# Substitutions in a nanobody against polyketide synthesis cyclase

Target, polyketide synthesis cyclase: MNPADADAVAETFAESDAGELPGIVGVTRRELFEFHGLYFHLIDAPADIAPTVSDVRGHPLFVDVNTKLEKFITAYEPATWRGPRDAMARSFYHWSAG

Starting nanobody, numbered sequentially along its chain: QVQLVESGGGSAQPGGSLRLSCAVSGSTSKLDSLGWFRQAPGKQRELVARIYRKYETTNYADSVKGRFTISRDNGWNTVYLQSNSLKPEDSAVYYCNVELKDDDGYGFISYWGQGTQVTVSS

Folding the sequences together gives this model.
Amino acid sequence: MNPADADAVAETFAESDAGELPGIVGVTRRELFEFHGLYFHLIDAPADIAPTVSDVRGHPLFVDVNTKLEKFITAYEPATWRGPRDAMARSFYHWSAG
Amino acid sequence: QVQLVESGGGSAQPGGSLRLSCAVSGSTSKLDSLGWFRQAPGKQRELVARIYRKYETTNYADSVKGRFTISRDNGWNTVYLQSNSLKPEDSAVYYCNVELKDDDGYGFISYWGQGTQVTVSS
């Protein structure tokens, strides 16, 4: 991701998140991060969304937002990328105050 | 296993039309989408059009919207590309693409045809 595109990416998600798509996918919180061209996407959901994302891949709202984002975001390793699972980071430690 | 055979390529004049066809054979029970891509010399392969089975949503490259139409037969065994108002910029090798859901349903497996040449004279 080009760091100069961060506002455009945020605007694209803001427009999509104002509609019905987050409820369809089950997303309850979204945060976007950029670090030296790497793009990180934090999603909160009550369940693993990878199966849901694969199932709704062809939904008109999902196609629309992804088509708009393709100008800004590319797969980390495009030659090996096959689906949402290939982009998922492993969580290996949790701690909370409270 | 899935096999793809394209046909209907060839030469056209600017403003002309071609209809591309792709016959899909093999096991397609997990079919997610049918599509067309193209690659001109010295350029990367790009999406032209795709149709998704579940929602029947179509998606087109901006450069072909309003001129090209993707369609399929009732059995999802053939995908078509009606290419109207052809321009010299449309000259490329056109590839049929099928994506199937993989065994666990979280990813996709792509299959590609051998390609058919479309040449629009200047």

The structures and binding effects here are model predictions, and experiments might show something different.

## Step 1: p.Lys54Thr

The binder's Lys54, in CDR2, formed a salt bridge with target Asp55. The sequence containing p.Lys54Thr was predicted to bind about as tightly as the starting design, which remained the incumbent. Threonine only grazed target Asp55 and Gly58, so the bridge appeared dispensable.

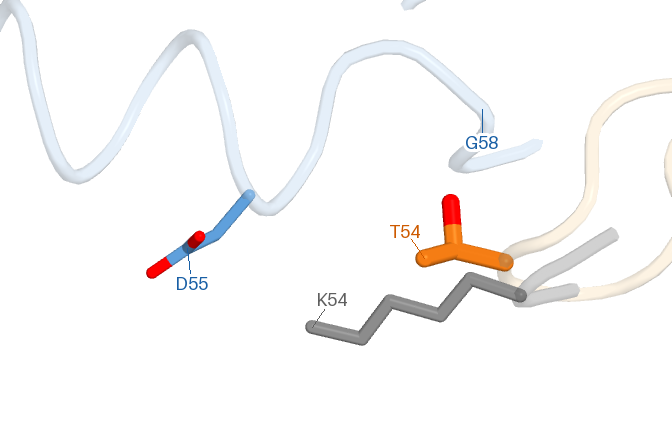
The p.Lys54Thr site, with the old side chain gray, the new one orange and target residues Asp55 and Gly58 blue. Each close-up shows one of several predicted models, with close polar atoms joined by dashes; some don't hold up in repeat predictions, and the text doesn't count them.

## Step 2: p.Tyr55Leu and p.Phe108Tyr

The binder's Tyr55, in CDR2, lay against target Val56, Gly58, His59 and Pro60. Phe108, in CDR3, contacted target Ser54 and Arg57 and shared a backbone hydrogen bond with Arg82. In this binder, the pair reduced predicted binding. The variant could not be placed reliably on the target, leaving each substitution's role unclear.

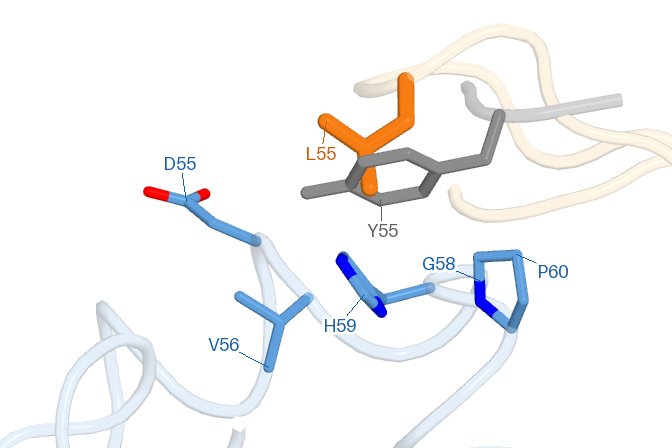
Binder p.Tyr55Leu with target Asp55, Val56, Gly58, His59 and Pro60.

## Step 3: p.Tyr52Arg and p.Asp104Phe

The binder's Tyr52, in CDR2, rested on target Arg57, Gly58 and Val63, while Asp104, in CDR3, brushed target Arg85. Predicted affinity diminished versus the incumbent. No dependable binding mode emerged. A new positive charge beside target Arg57 may have been unwelcome, though either substitution could have been responsible.

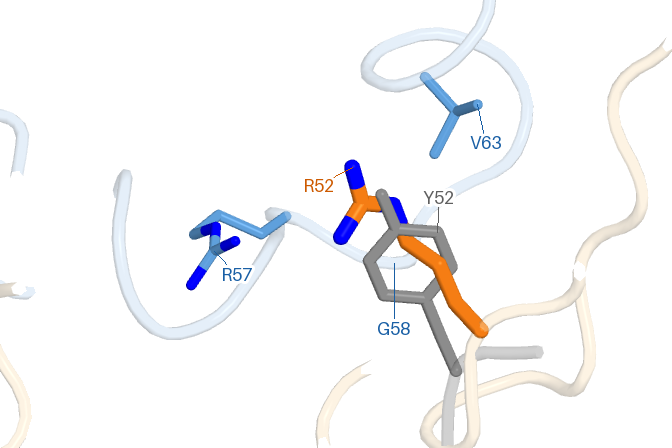
Binder p.Tyr52Arg with target Arg57, Gly58 and Val63.

## Step 4: p.Tyr52Asp and p.Phe108Ile

These substitutions replaced the binder's Tyr52 and Phe108, whose rings both lay against target Arg57. Against the incumbent, they were predicted to leave a poorer binder. Its position on the target was uncertain. Aromatic faces can stack on arginine, and aspartate's complementary charge may not have made up for removing both rings.

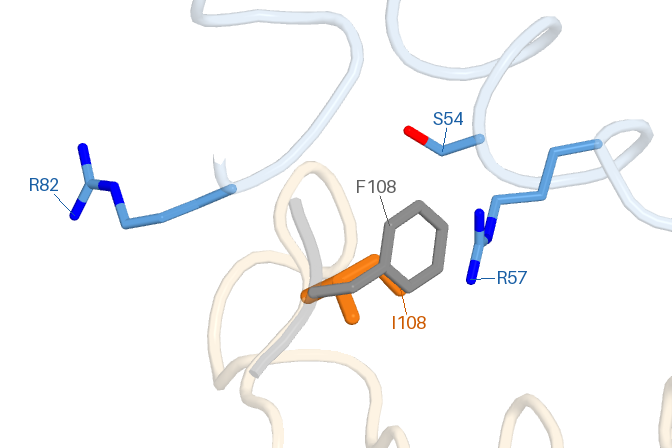
Binder p.Phe108Ile with target Ser54, Arg57 and Arg82.

## Step 5: p.Tyr55Lys and p.Glu99Pro

The binder's Tyr55 covered the target stretch from Val56 to Pro60, and Glu99, in CDR3, formed a salt bridge with target Arg57. The sequence containing both substitutions was predicted to bind more loosely. No trustworthy complex was obtained. Losing the ring, losing the acid or constraining the backbone with proline could each have contributed.

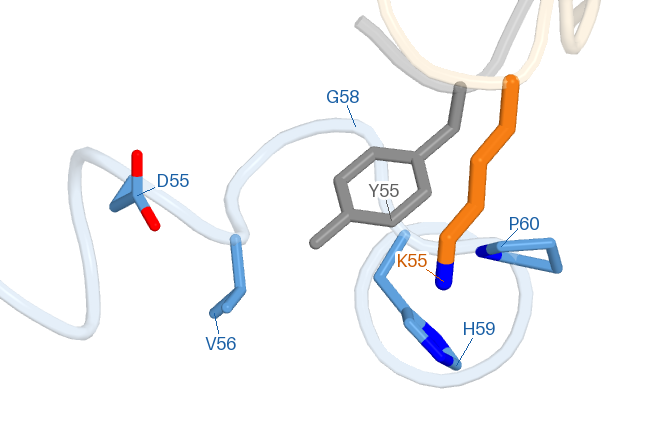
Binder p.Tyr55Lys laid onto the earlier design's pose, with target Asp55, Val56, Gly58, His59 and Pro60.

## Step 6: p.Tyr106Leu and p.Gly107Ile

In the binder's CDR3, Tyr106 contacted target Pro51 and Arg85, and its backbone hydrogen-bonded to Ser54. Gly107 skimmed target Ser54, Arg82 and Gly83. Together the substitutions boosted predicted binding, and the variant became the incumbent.

Leu106 settled against target Ala50 and Pro51, while Ile107 only grazed Arg82. The binder's Lys101 and Gly105 gained hydrogen bonds to target Ser54, and its Thr57 reached target Pro60. Leucine may have suited the small nonpolar helix residues, and replacing glycine may have steadied the loop, but the effects were not separated.

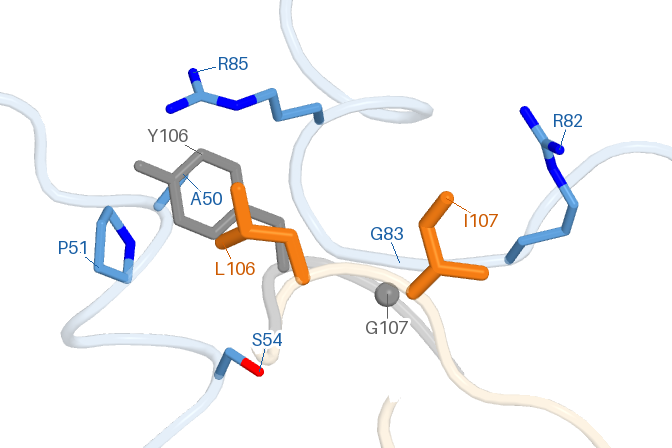
Binder p.Tyr106Leu and p.Gly107Ile with target Ala50, Pro51, Ser54, Arg82, Gly83 and Arg85.

## Step 7: p.Lys54Arg and p.Phe108Asn

The binder's Lys54 paired with target Asp55, and Phe108 now touched target Ser54, Arg57, Trp81 and Gly83. Predicted affinity fell below the incumbent's. Arg54 hydrogen-bonded to the backbone of target Asp55, while Asn108 kept only the backbone bond to target Arg82. Since position 54 had tolerated threonine, the missing ring was the likelier cause.

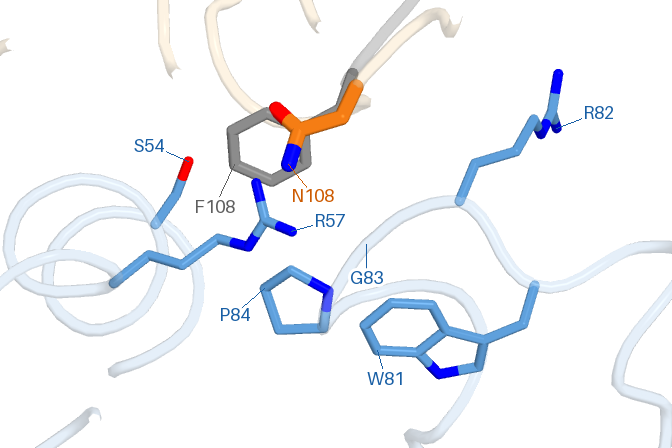
Binder p.Phe108Asn with target Ser54, Arg57, Trp81, Arg82, Gly83 and Pro84.

## Step 8: p.Tyr55Phe

This substitution removed the hydroxyl from the binder's Tyr55, which lay on target Val56, Gly58, His59 and Pro60. It was predicted to leave an essentially unchanged binder, and the incumbent stayed. Phenylalanine kept the same contacts, suggesting that the hydroxyl added little. The salt bridge to target Asp55 passed from binder Lys54 to Lys101.

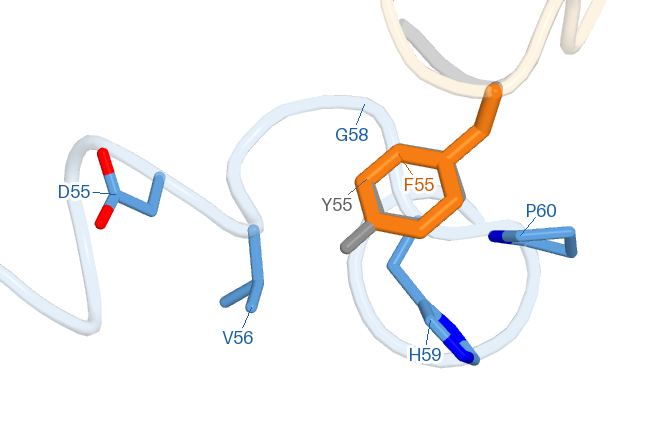
Binder p.Tyr55Phe with target Asp55, Val56, Gly58, His59 and Pro60.

## Step 9: p.Asp32Gly and p.Tyr55Phe

The binder's Asp32, in CDR1, formed a salt bridge with target Arg57, and Tyr55 sat beside target His59 and Pro60. The sequence containing both substitutions was predicted to bind far more loosely. It had no reliable placement. Because p.Tyr55Phe alone had been neutral, the loss pointed to p.Asp32Gly, which removed a charge partner for Arg57.

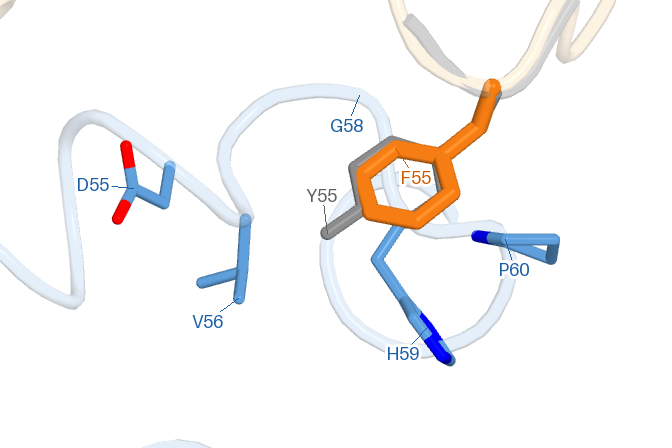
The p.Tyr55Phe site of the double variant, with target Asp55, Val56, Gly58, His59 and Pro60.

## Step 10: p.Asp32Asn and p.Ile107Tyr

The binder's Asp32 paired with target Arg57, and Ile107 lightly touched target Arg82. The two substitutions reduced predicted binding. Asn32 merely brushed target Ser54 and Arg57, whereas Tyr107 spread across Arg82, Arg85 and Asp86. Asparagine resembles aspartate but is neutral, so the lost charge may have outweighed the added surface.

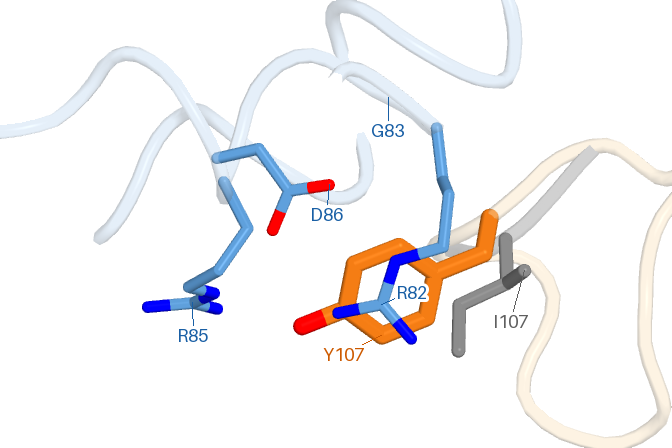
Binder p.Ile107Tyr with target Arg82, Gly83, Arg85 and Asp86.

## Step 11: p.Asp32Pro and p.Lys101Arg

The binder's Asp32 bridged to target Arg57, and Lys101, in CDR3, hydrogen-bonded to the backbone of target Ser54. Computed affinity diminished versus the incumbent. The complex was too uncertain to interpret. The result fitted a need for the acid at 32, although a cost from Arg101 could not be excluded.

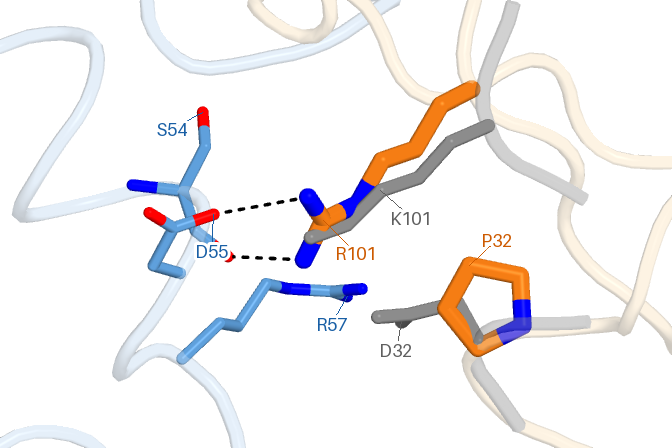
Binder p.Lys101Arg and p.Asp32Pro with target Ser54, Asp55 and Arg57.

## Step 12: p.Asp32Tyr and p.Phe108Gly

Both original binder residues engaged target Arg57, Asp32 through its charge and Phe108 through its ring. Against the incumbent, the substitutions were predicted to leave a far poorer binder. No credible binding mode was found, plausibly because that arginine had lost both kinds of partner at once.

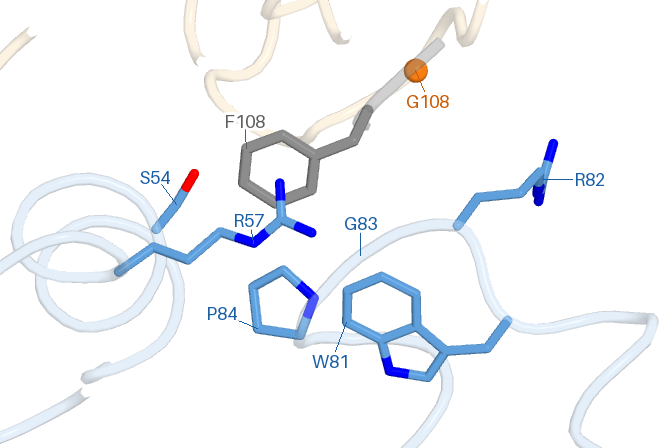
Binder p.Phe108Gly laid onto the earlier design's pose, with target Ser54, Arg57, Trp81, Arg82, Gly83 and Pro84.

## Step 13: p.Phe108Tyr

The binder's Phe108 lay among target Ser54, Arg57, Trp81 and Gly83, with a backbone bond to Arg82. The sequence containing p.Phe108Tyr was predicted to bind more tightly and became the incumbent.

Tyr108 kept the backbone bond, rested on target Arg57, Gly83 and Pro84, and added a hydrogen bond to Arg57. Its hydroxyl probably supplied a polar partner without sacrificing the ring. This also made p.Tyr55Leu the likelier liability in step 2, although the background had since changed.

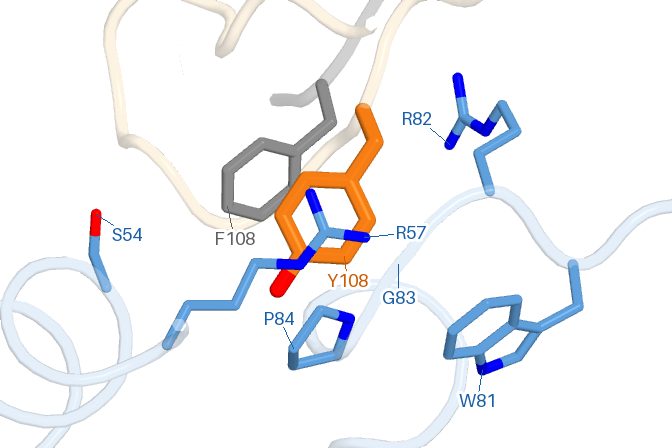
Binder p.Phe108Tyr with target Ser54, Arg57, Trp81, Arg82, Gly83 and Pro84.

## Step 14: p.Lys54Gly and p.Leu106Arg

The binder's Lys54 paired with target Asp55. Leu106 by now nestled among target Ala50, Val53, Ser54, Pro84, Arg85 and Met88, sharing a backbone hydrogen bond with Arg85. The substitutions sharply reduced predicted binding.

Gly54 only skimmed target Gly58. Arg106 kept the backbone bond and gained a salt bridge to target Asp48, but lost Val53, Ser54, Pro84 and Met88. A charged side chain probably suited this largely nonpolar pocket poorly, though the glycine may also have contributed.

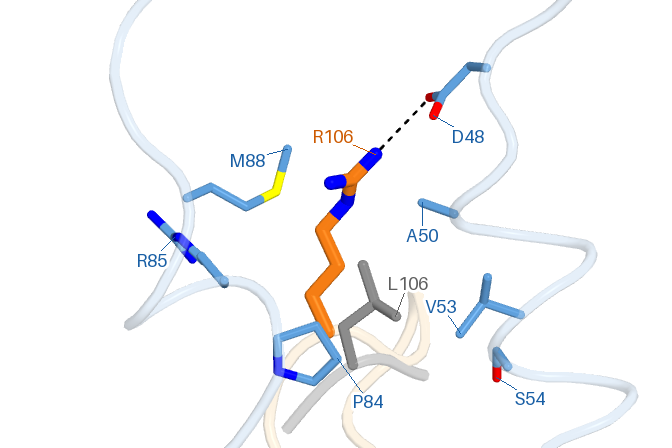
Binder p.Leu106Arg with target Asp48, Ala50, Val53, Ser54, Pro84, Arg85 and Met88.

## Step 15: p.Asp104Glu and p.Leu106Phe

In the incumbent, binder Asp104 formed a salt bridge with target Arg85, and Leu106 occupied the adjoining pocket. Predicted affinity dropped far below the incumbent's. Glu104 made no lasting contact, and Phe106 touched only target Ala50, Pro51 and Arg85, without the backbone bond. Both substitutions preserved chemical character, so length or shape seemed to matter at one or both sites.

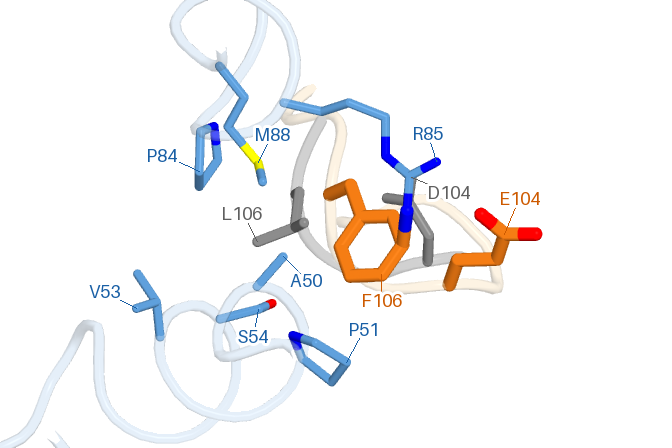
Binder p.Leu106Phe and p.Asp104Glu with target Ala50, Pro51, Val53, Ser54, Pro84, Arg85 and Met88.

## Step 16: p.Lys54Thr and p.Gly105Tyr

The binder's Lys54 bridged to target Asp55, and the backbone of Gly105, in CDR3, hydrogen-bonded to target Ser54. The pair was predicted to yield a better binder, and both substitutions entered the incumbent.

Thr54 again only grazed the target. Tyr105 covered Ala50, Pro51 and Ser54 on the target helix, and binder Asp104 added packing against target Arg85, while Tyr108 lost touch with target Gly83 and Pro84. Since p.Lys54Thr had been neutral in the starting design, the new ring probably supplied the gain.

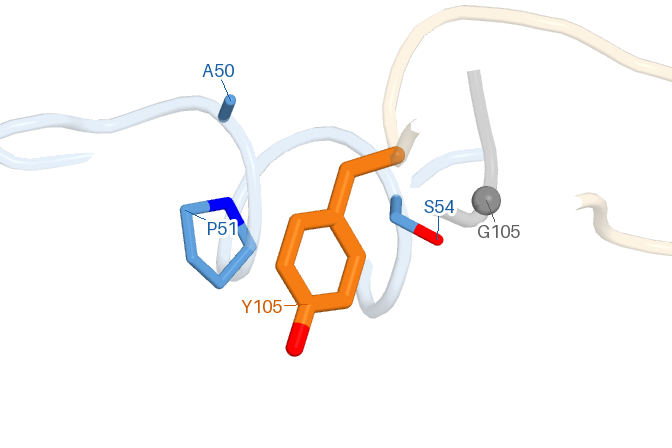
Binder p.Gly105Tyr with target Ala50, Pro51 and Ser54.

## Step 17: p.Ile107Asp

The binder's Ile107 now leaned on target Arg82 and Arg85. The sequence containing p.Ile107Asp was predicted to bind far more loosely. Asp107 touched both arginines without forming a salt bridge and sat close to target Asp86. Binder Leu106 also lost target Val53 and Pro84. Repulsion between the acids may have disturbed the loop.

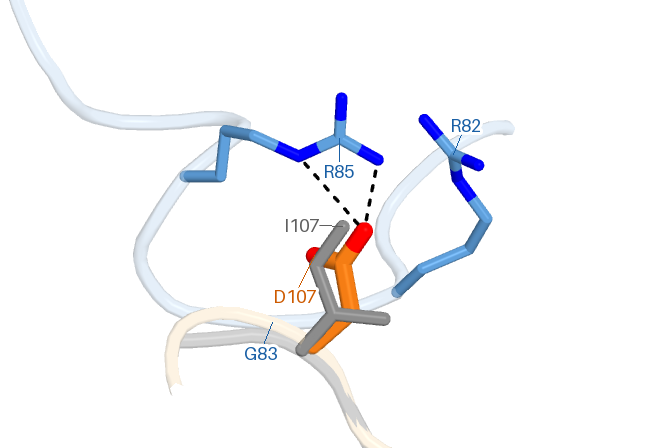
Binder p.Ile107Asp with target Arg82, Gly83 and Arg85.

## Step 18: p.Leu106Tyr

This substitution restored the starting residue in place of binder Leu106, which contacted target Ala50, Val53, Pro84, Arg85 and Met88. It greatly reduced predicted binding.

Tyr106 lay on target Ala50, Pro51, Ser54 and Arg85, missing Val53, Pro84 and Met88. Its backbone bond was absent, as were the links from binder Asp104 to target Arg85 and from binder Lys101 to target Ser54. Made alone, this change showed leucine's importance in the model and suggested that a ring could not enter the pocket as deeply.

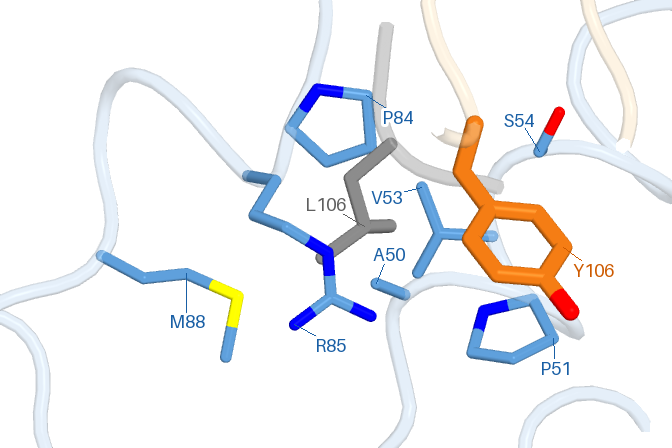
Binder p.Leu106Tyr with target Ala50, Pro51, Val53, Ser54, Pro84, Arg85 and Met88.

## Step 19: p.Arg50Phe and p.Leu106Ile

The binder's Arg50, in CDR2, sat near the like-charged target Arg57, and Leu106 reached target Val53 and Met88. Predicted affinity diminished greatly versus the incumbent.

Phe50 found no stable target contact. Ile106 touched target Ala50, Pro51, Pro84 and Arg85 but lost Val53, Met88 and the backbone bond, and the binder's Asp104 salt bridge disappeared. Isoleucine branches closer to the backbone than leucine and may have fitted less well, though a cost from Phe50 remained possible.

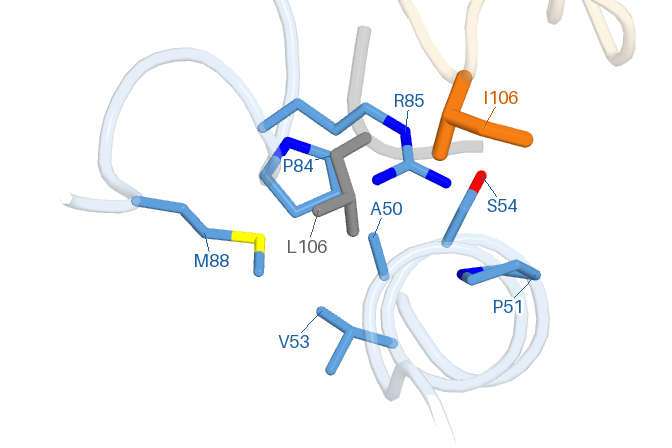
Binder p.Leu106Ile with target Ala50, Pro51, Val53, Ser54, Pro84, Arg85 and Met88.

## The final design

The best design came from step 16 and carried p.Lys54Thr, p.Gly105Tyr, p.Tyr106Leu, p.Gly107Ile and p.Phe108Tyr. It was predicted to bind far better than the start, with moderate confidence in the modelled interface.

Final sequence: QVQLVESGGGSAQPGGSLRLSCAVSGSTSKLDSLGWFRQAPGKQRELVARIYRTYETTNYADSVKGRFTISRDNGWNTVYLQSNSLKPEDSAVYYCNVELKDDDYLIYISYWGQGTQVTVSS

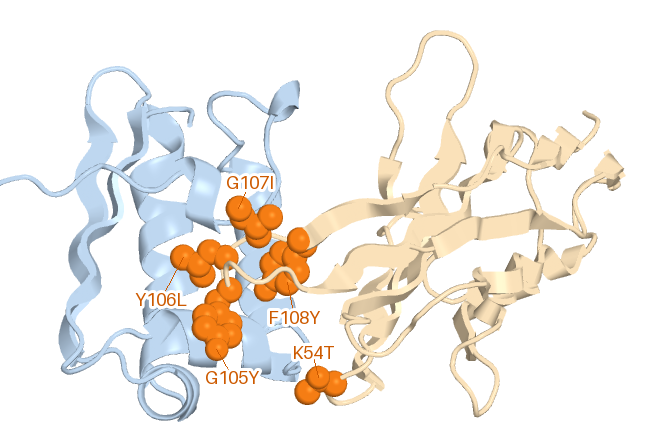
The final complex, with the target pale blue, the binder pale orange and side chains that differ from the start as orange spheres.

## What this target wants from a binder

The predictions favored surrounding target Arg57 with acids and aromatic rings: the binder's Asp32, Glu99, Tyr52 and Tyr108. Support was strongest for Asp32 and Tyr108, as the other two were only changed in pairs.

In CDR3, they favored leucine at 106, reaching target Val53 and Met88, flanked by tyrosine at 105 over the helix and uncharged isoleucine at 107. Binder Asp104 paired with target Arg85, and the backbones at 106 and 108 bonded to target Arg85 and Arg82. In CDR2, either tyrosine or phenylalanine served at 55 against target Gly58 to Pro60, and the lysine at 54 was dispensable. The binder's Thr57 and Asn59 hydrogen-bonded to target Gly58 and Thr67 but were never varied.

The predictions argued against removing the acid at binder position 32, giving up the rings at 52, 55 or 108, or placing an acid at 107 near target Asp86. Every variant that replaced Leu106 fared far worse, even one that gained a salt bridge, so preserving that fit appeared to matter more than adding contacts around it.